# Redesigning a minibinder against the copper chaperone PCu(A)C

The target was the copper chaperone PCu(A)C from Conchiformibius steedae.

Target sequence: MFKPVLCALLLCAAPAYAVSPAKANTQDVRVSDAYARPTVAGQSQGGAFLRLHNPGTRVQTLLSAETPIAARTELHTHIHENGVMKMRQIKGIRIPAKGTVVLEPGGLHLMFFDLKHTLEVGKSFPVKLKFDTGRSQTVTVTVRPLEKTKTQGHHHHH

Starting binder: EIIELEFSDVEFDEEELDFDLFMRLYDRIRKKLRERDGDSRSLILDADFRYDSENDEIIMDISYRRDGDDEDEIRELRIRIRRR

All structures and binding outcomes here are computational predictions, not assay results.

## Candidate 1

With D20->R/Y26->Q/R83->Q, predicted affinity fell sharply, and no reliable pose emerged. Binder D20 had formed a salt bridge with target R37, which an arginine would be expected to repel. Binder Y26 had lain against target Q45 and F113, while position 83 had no stable contact. Losing either the salt bridge or the ring could explain the drop.

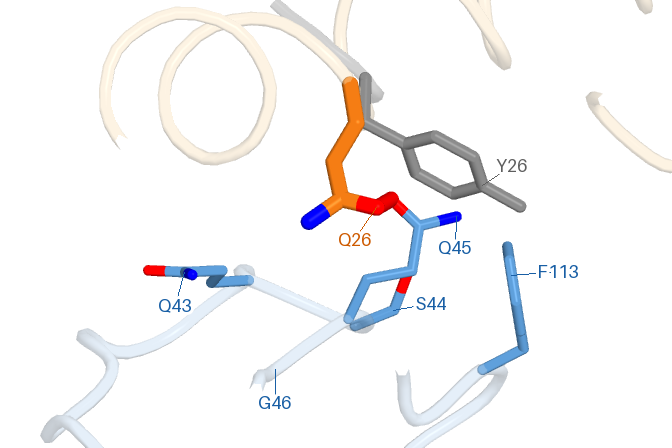
Y26->Q near target Q45 and F113, with the old side chain gray, the new one orange and target residues blue. Here and below, any dashes link polar atoms that lie close in one sampled model; the text follows the consensus of the predictions, so the two can differ.

## Candidate 2

L17->F/L43->R/D46->Y was predicted to be neutral and was not kept. Binder F17 settled against target M85, and R43 gained a salt bridge to target E74 and a hydrogen bond to Q89. Binder Y46 still touched target R88 but lacked the aspartate's salt bridge, so gains and losses may have cancelled.

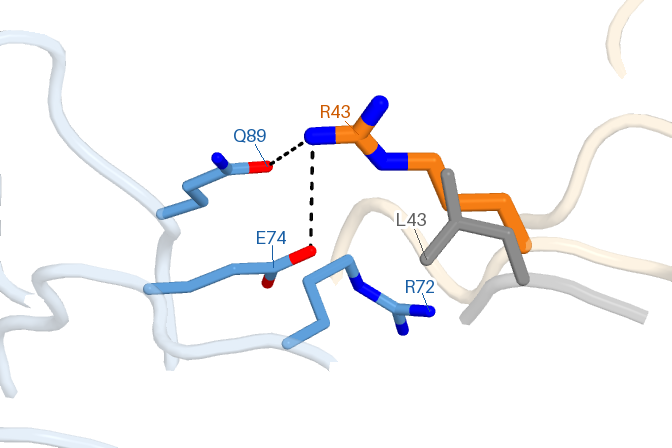
L43->R with target R72, E74 and Q89.

## Candidate 3

R24->F scored level with the parent sequence, which stayed in place. The pose shifted, but neither side chain at this helix position engaged the target consistently.

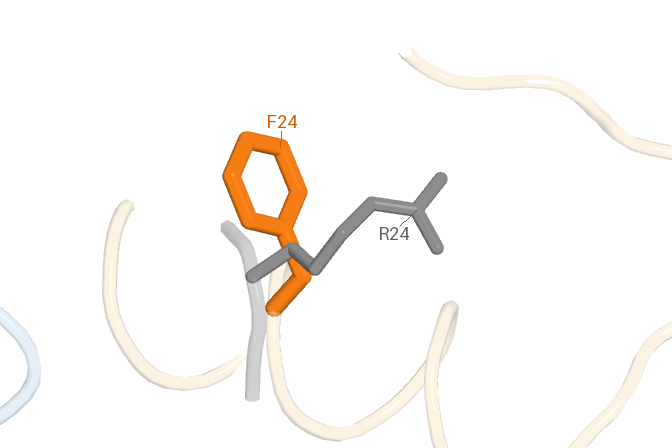
R24->F, with no target residue close enough to draw.

## Candidate 4

Predicted binding was stronger with E11->D/F22->N/A47->I, which became the parent sequence. In the binder's helix, F22 had rested on target M87 and M111; the smaller, polar N22 kept M87 and hydrogen-bonded to target Q45. On the binder's strand, I47 preserved the backbone hydrogen bonds to target M87 and R88, and binder R50 now reached target V84. Position 11 stayed out of contact. No single substitution could be credited.

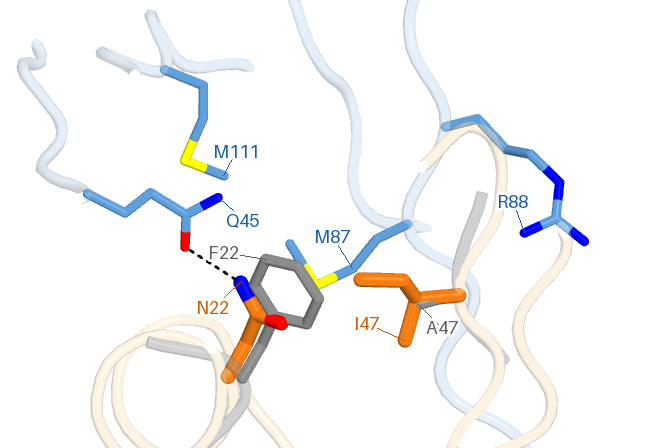
A47->I and F22->N with target Q45, M87, R88 and M111.

## Candidate 5

D27->Y raised predicted affinity and was carried forward. The aspartate had hydrogen-bonded to target S44. The tyrosine spread across target S44, Q45 and F113 and hydrogen-bonded to D114, suggesting that this patch suits a broad ring with a polar tip.

The pose also moved. Binder F19 traded target G47 and M111 for M87 and P105, binder L17 met target M85, and binder N22 lost its bond to target Q45.

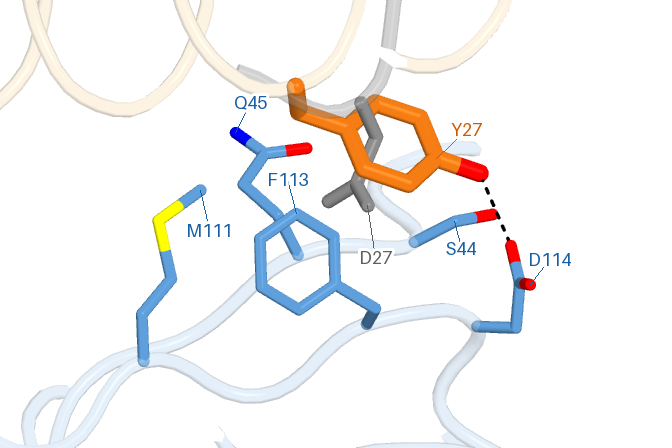
D27->Y with target S44, Q45, F113 and D114, the old binder overlaid on the new pose.

## Candidate 6

R24->F/Y26->F/I47->A scored far below the parent sequence and was dropped. Binder F24 only grazed target Q45, where the arginine had rested, and A47 kept the backbone bond to target M87. Binder F26 retained target M87, M111 and F113 but lost H76, hinting that the tyrosine's hydroxyl mattered at the polar rim of this hydrophobic patch.

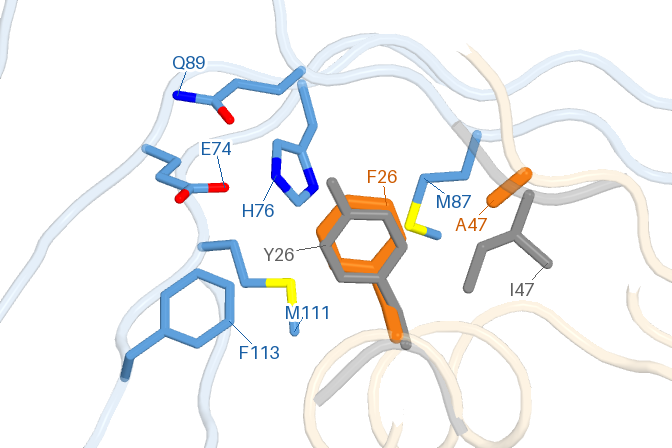
Y26->F and I47->A with target H76, M87, M111 and F113.

## Candidate 7

Alone, I47->A left predicted affinity about the same, and the parent sequence kept isoleucine. The alanine held the backbone bond to target M87 and added one to R88. Because these bonds use the binder's main chain, a bulky side chain was apparently unnecessary.

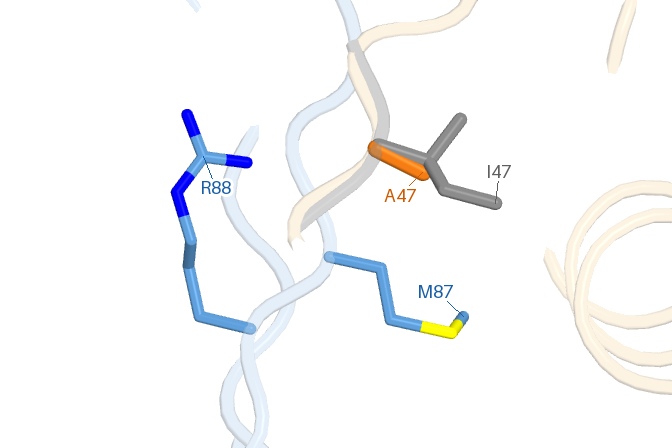
I47->A beside target M87 and R88.

## Candidate 8

F19->M/D46->K/D48->Q was predicted to be strongly deleterious, giving no dependable pose. Binder F19 had occupied a site lined by target F49, H78, M87, P105, G106 and H109, which flexible methionine might fill poorly. The strand also lost its acids at 46, beside target R88, and 48, beside target V84 and K86. A lysine near those basic residues could have added repulsion.

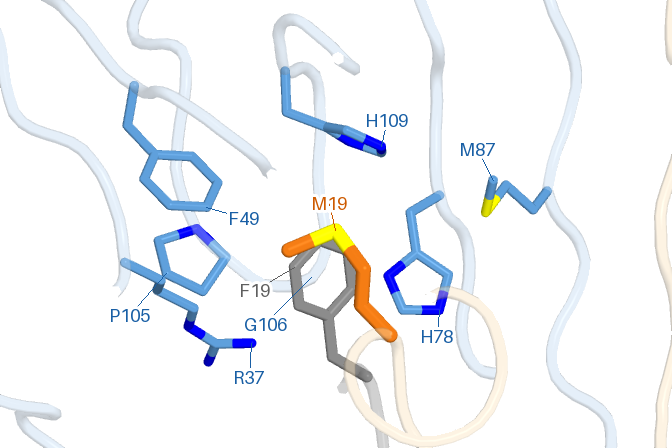
F19->M among target F49, H78, M87, P105, G106 and H109.

## Candidate 9

Predicted binding was weaker for D39->T/I47->A/F49->M, so it was set aside. Binder position 39 had no lasting contact, and both strand positions kept their backbone bonds. Binder M49 still touched target M85, but binder L17 no longer did, and a new salt bridge from binder R34 to target D114 did not make up the difference. With I47->A neutral alone, losing the ring over M85 was a plausible cause.

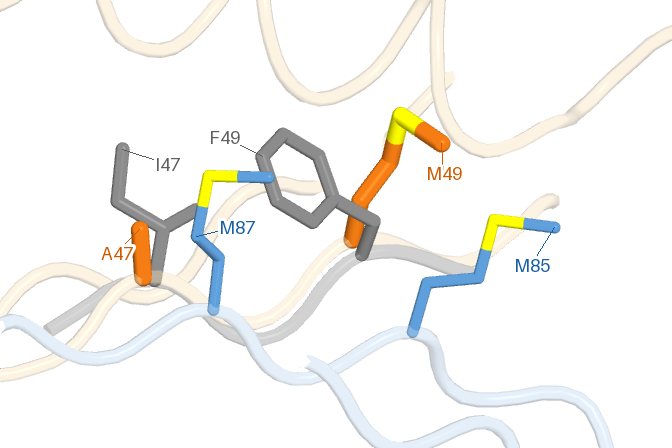
F49->M and I47->A with target M85 and M87.

## Candidate 10

E16->D/Y26->W/Y27->E lowered predicted affinity steeply and was discarded. Binder position 16 remained uninvolved. In a shifted pose, W26 hydrogen-bonded to target Q45 and kept F113 but left H76, M87 and M111, perhaps being too large for the tyrosine's place. Binder E27 held only target S44, giving up Q45, F113 and D114.

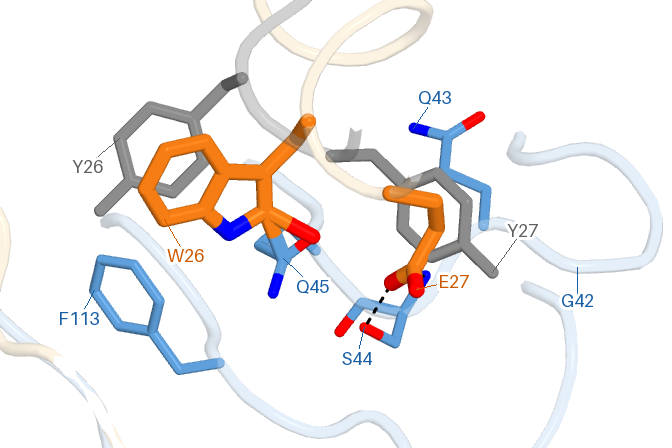
Y26->W and Y27->E with target S44, Q45 and F113, the old binder overlaid on the new pose.

## Candidate 11

The single substitution R30->E scored well below the parent sequence, a large loss. Binder R30 had formed a salt bridge with target E74 and lain against F113 and R72, despite the latter's like charge. The glutamate instead hydrogen-bonded to target S44, and the binder shifted, pulling its F19 off target M87 and G106. The arginine's charge and reach probably helped position the whole helix.

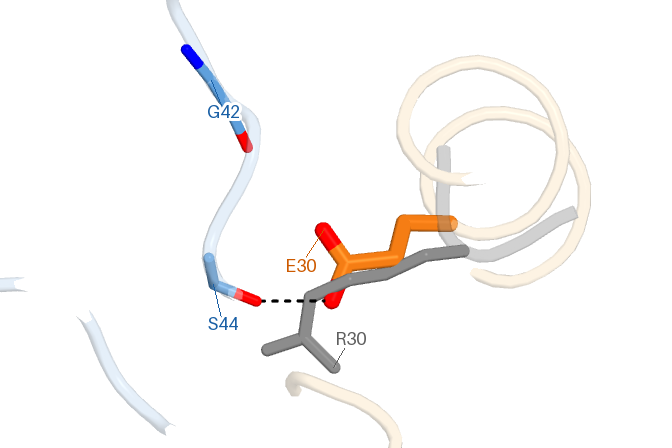
R30->E with target G42 and S44, the old binder overlaid on the new pose.

## Candidate 12

R24->F, now on the updated parent sequence, again made little difference to predicted binding and was not adopted. Both side chains leaned on target Q45. With this substitution and I47->A each neutral alone, Y26->F became the likeliest culprit in candidate 6, although a combined effect remained possible.

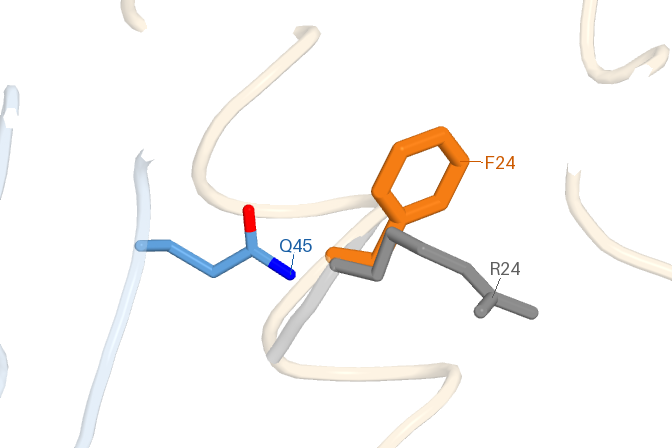
R24->F beside target Q45.

## Candidate 13

For E16->A/L17->Y/I47->F, predicted affinity dropped a long way, and the parent sequence stood. Binder position 16 still had no steady partner, Y17 touched target M85 as leucine had, and F47 kept the backbone bond to target M87. These contacts did not explain the loss.

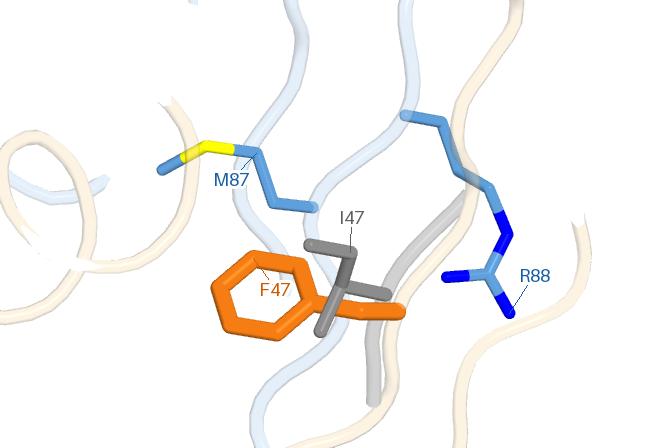
I47->F near target M87 and R88.

## Candidate 14

E16->W/F19->V/M23->Y made predicted binding much weaker, with no credible pose. Binder E16 had no regular contact to lose. Valine was probably too short to replace binder F19, while tyrosine may have crowded the spot where binder M23 had nestled against target M87, H109 and M111. Their effects could not be separated.

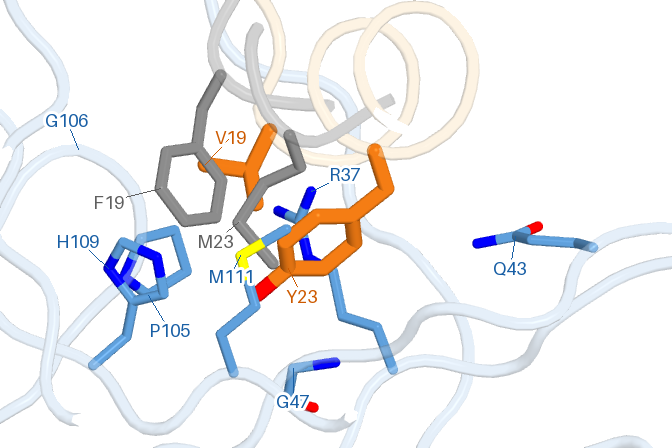
M23->Y and F19->V with target P105, G106, H109 and M111.

## Candidate 15

D46->E was predicted to be neutral and was not retained. The longer acid kept the contact with target R88 and formed a salt bridge to it. That pairing seemed to add little, consistent with the tolerance of tyrosine here in candidate 2.

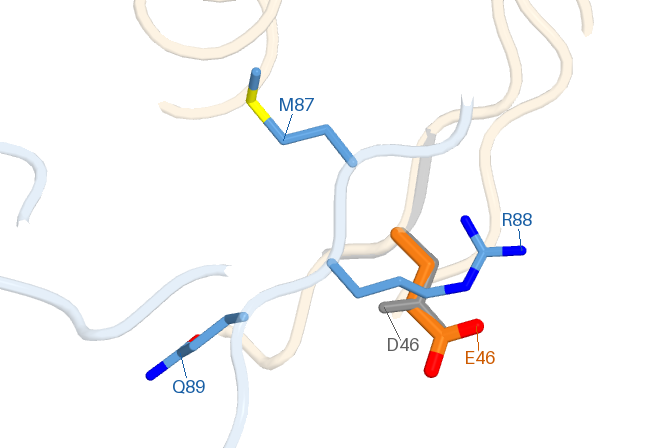
D46->E with target M87, R88 and Q89.

## Candidate 16

With F19->R, predicted affinity plunged and no trustworthy pose remained, leaving the parent sequence unchanged. The substitution put a charge where the binder's ring had sat among target F49, M87, P105 and H109, and burying it would probably be costly. This isolated the importance of F19, which candidates 8 and 14 had replaced alongside other residues.

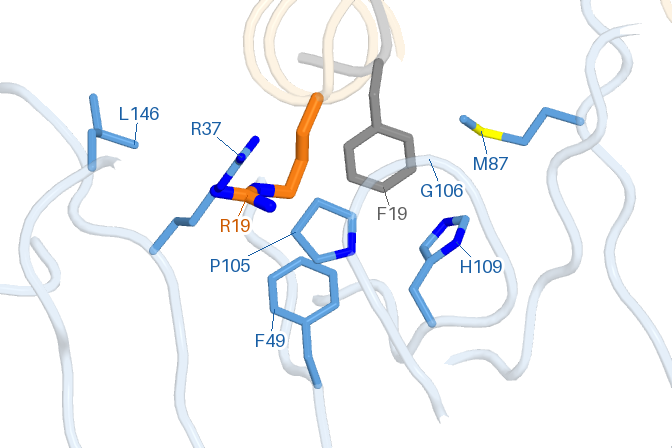
F19->R with target R37, F49, M87, P105 and H109, the variant overlaid on the earlier pose.

## Candidate 17

R50->Y scored on a par with the parent sequence and was not taken up. Tyrosine rested on target V84 as arginine had, suggesting that this contact did not depend on charge.

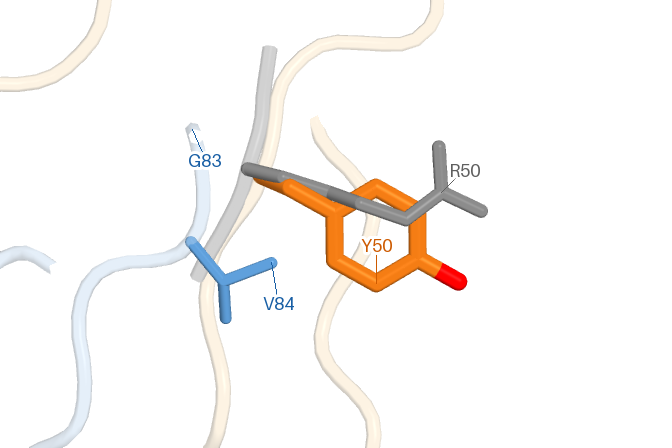
R50->Y beside target G83 and V84.

## What the target wants

The best design was candidate 5, carrying E11->D/F22->N/D27->Y/A47->I, with far stronger predicted binding than the start and a confidently modelled interface.

Final binder: EIIELEFSDVDFDEEELDFDLNMRLYYRIRKKLRERDGDSRSLILDIDFRYDSENDEIIMDISYRRDGDDEDEIRELRIRIRRR

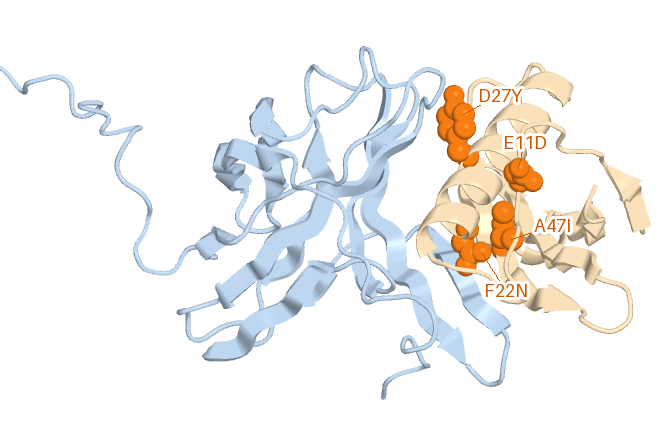
The final complex, with the target pale blue, the binder pale orange and the changed side chains as orange spheres.

On the binder's helix, the predictions favored phenylalanine at 19 in the site around target F49 and H109, tyrosine at 27 across target Q45 and F113, and arginine at 30 facing target E74. Evidence from combined substitutions also supported keeping Y26 and M23 over target M87 and M111, and D20 opposite target R37.

On the binder's strand, they favored backbone pairing of positions 47 and 49 with target M87 and M85, probably with phenylalanine at 49. Binder positions 24, 46 and 50 tolerated some variation, and 47 accepted alanine or isoleucine.

The predictions argued most clearly against arginine at binder position 19 and glutamate at 30. More tentatively, they disfavored any other replacement tried for F19 or Y26, and new positive charges facing target R37 or R88.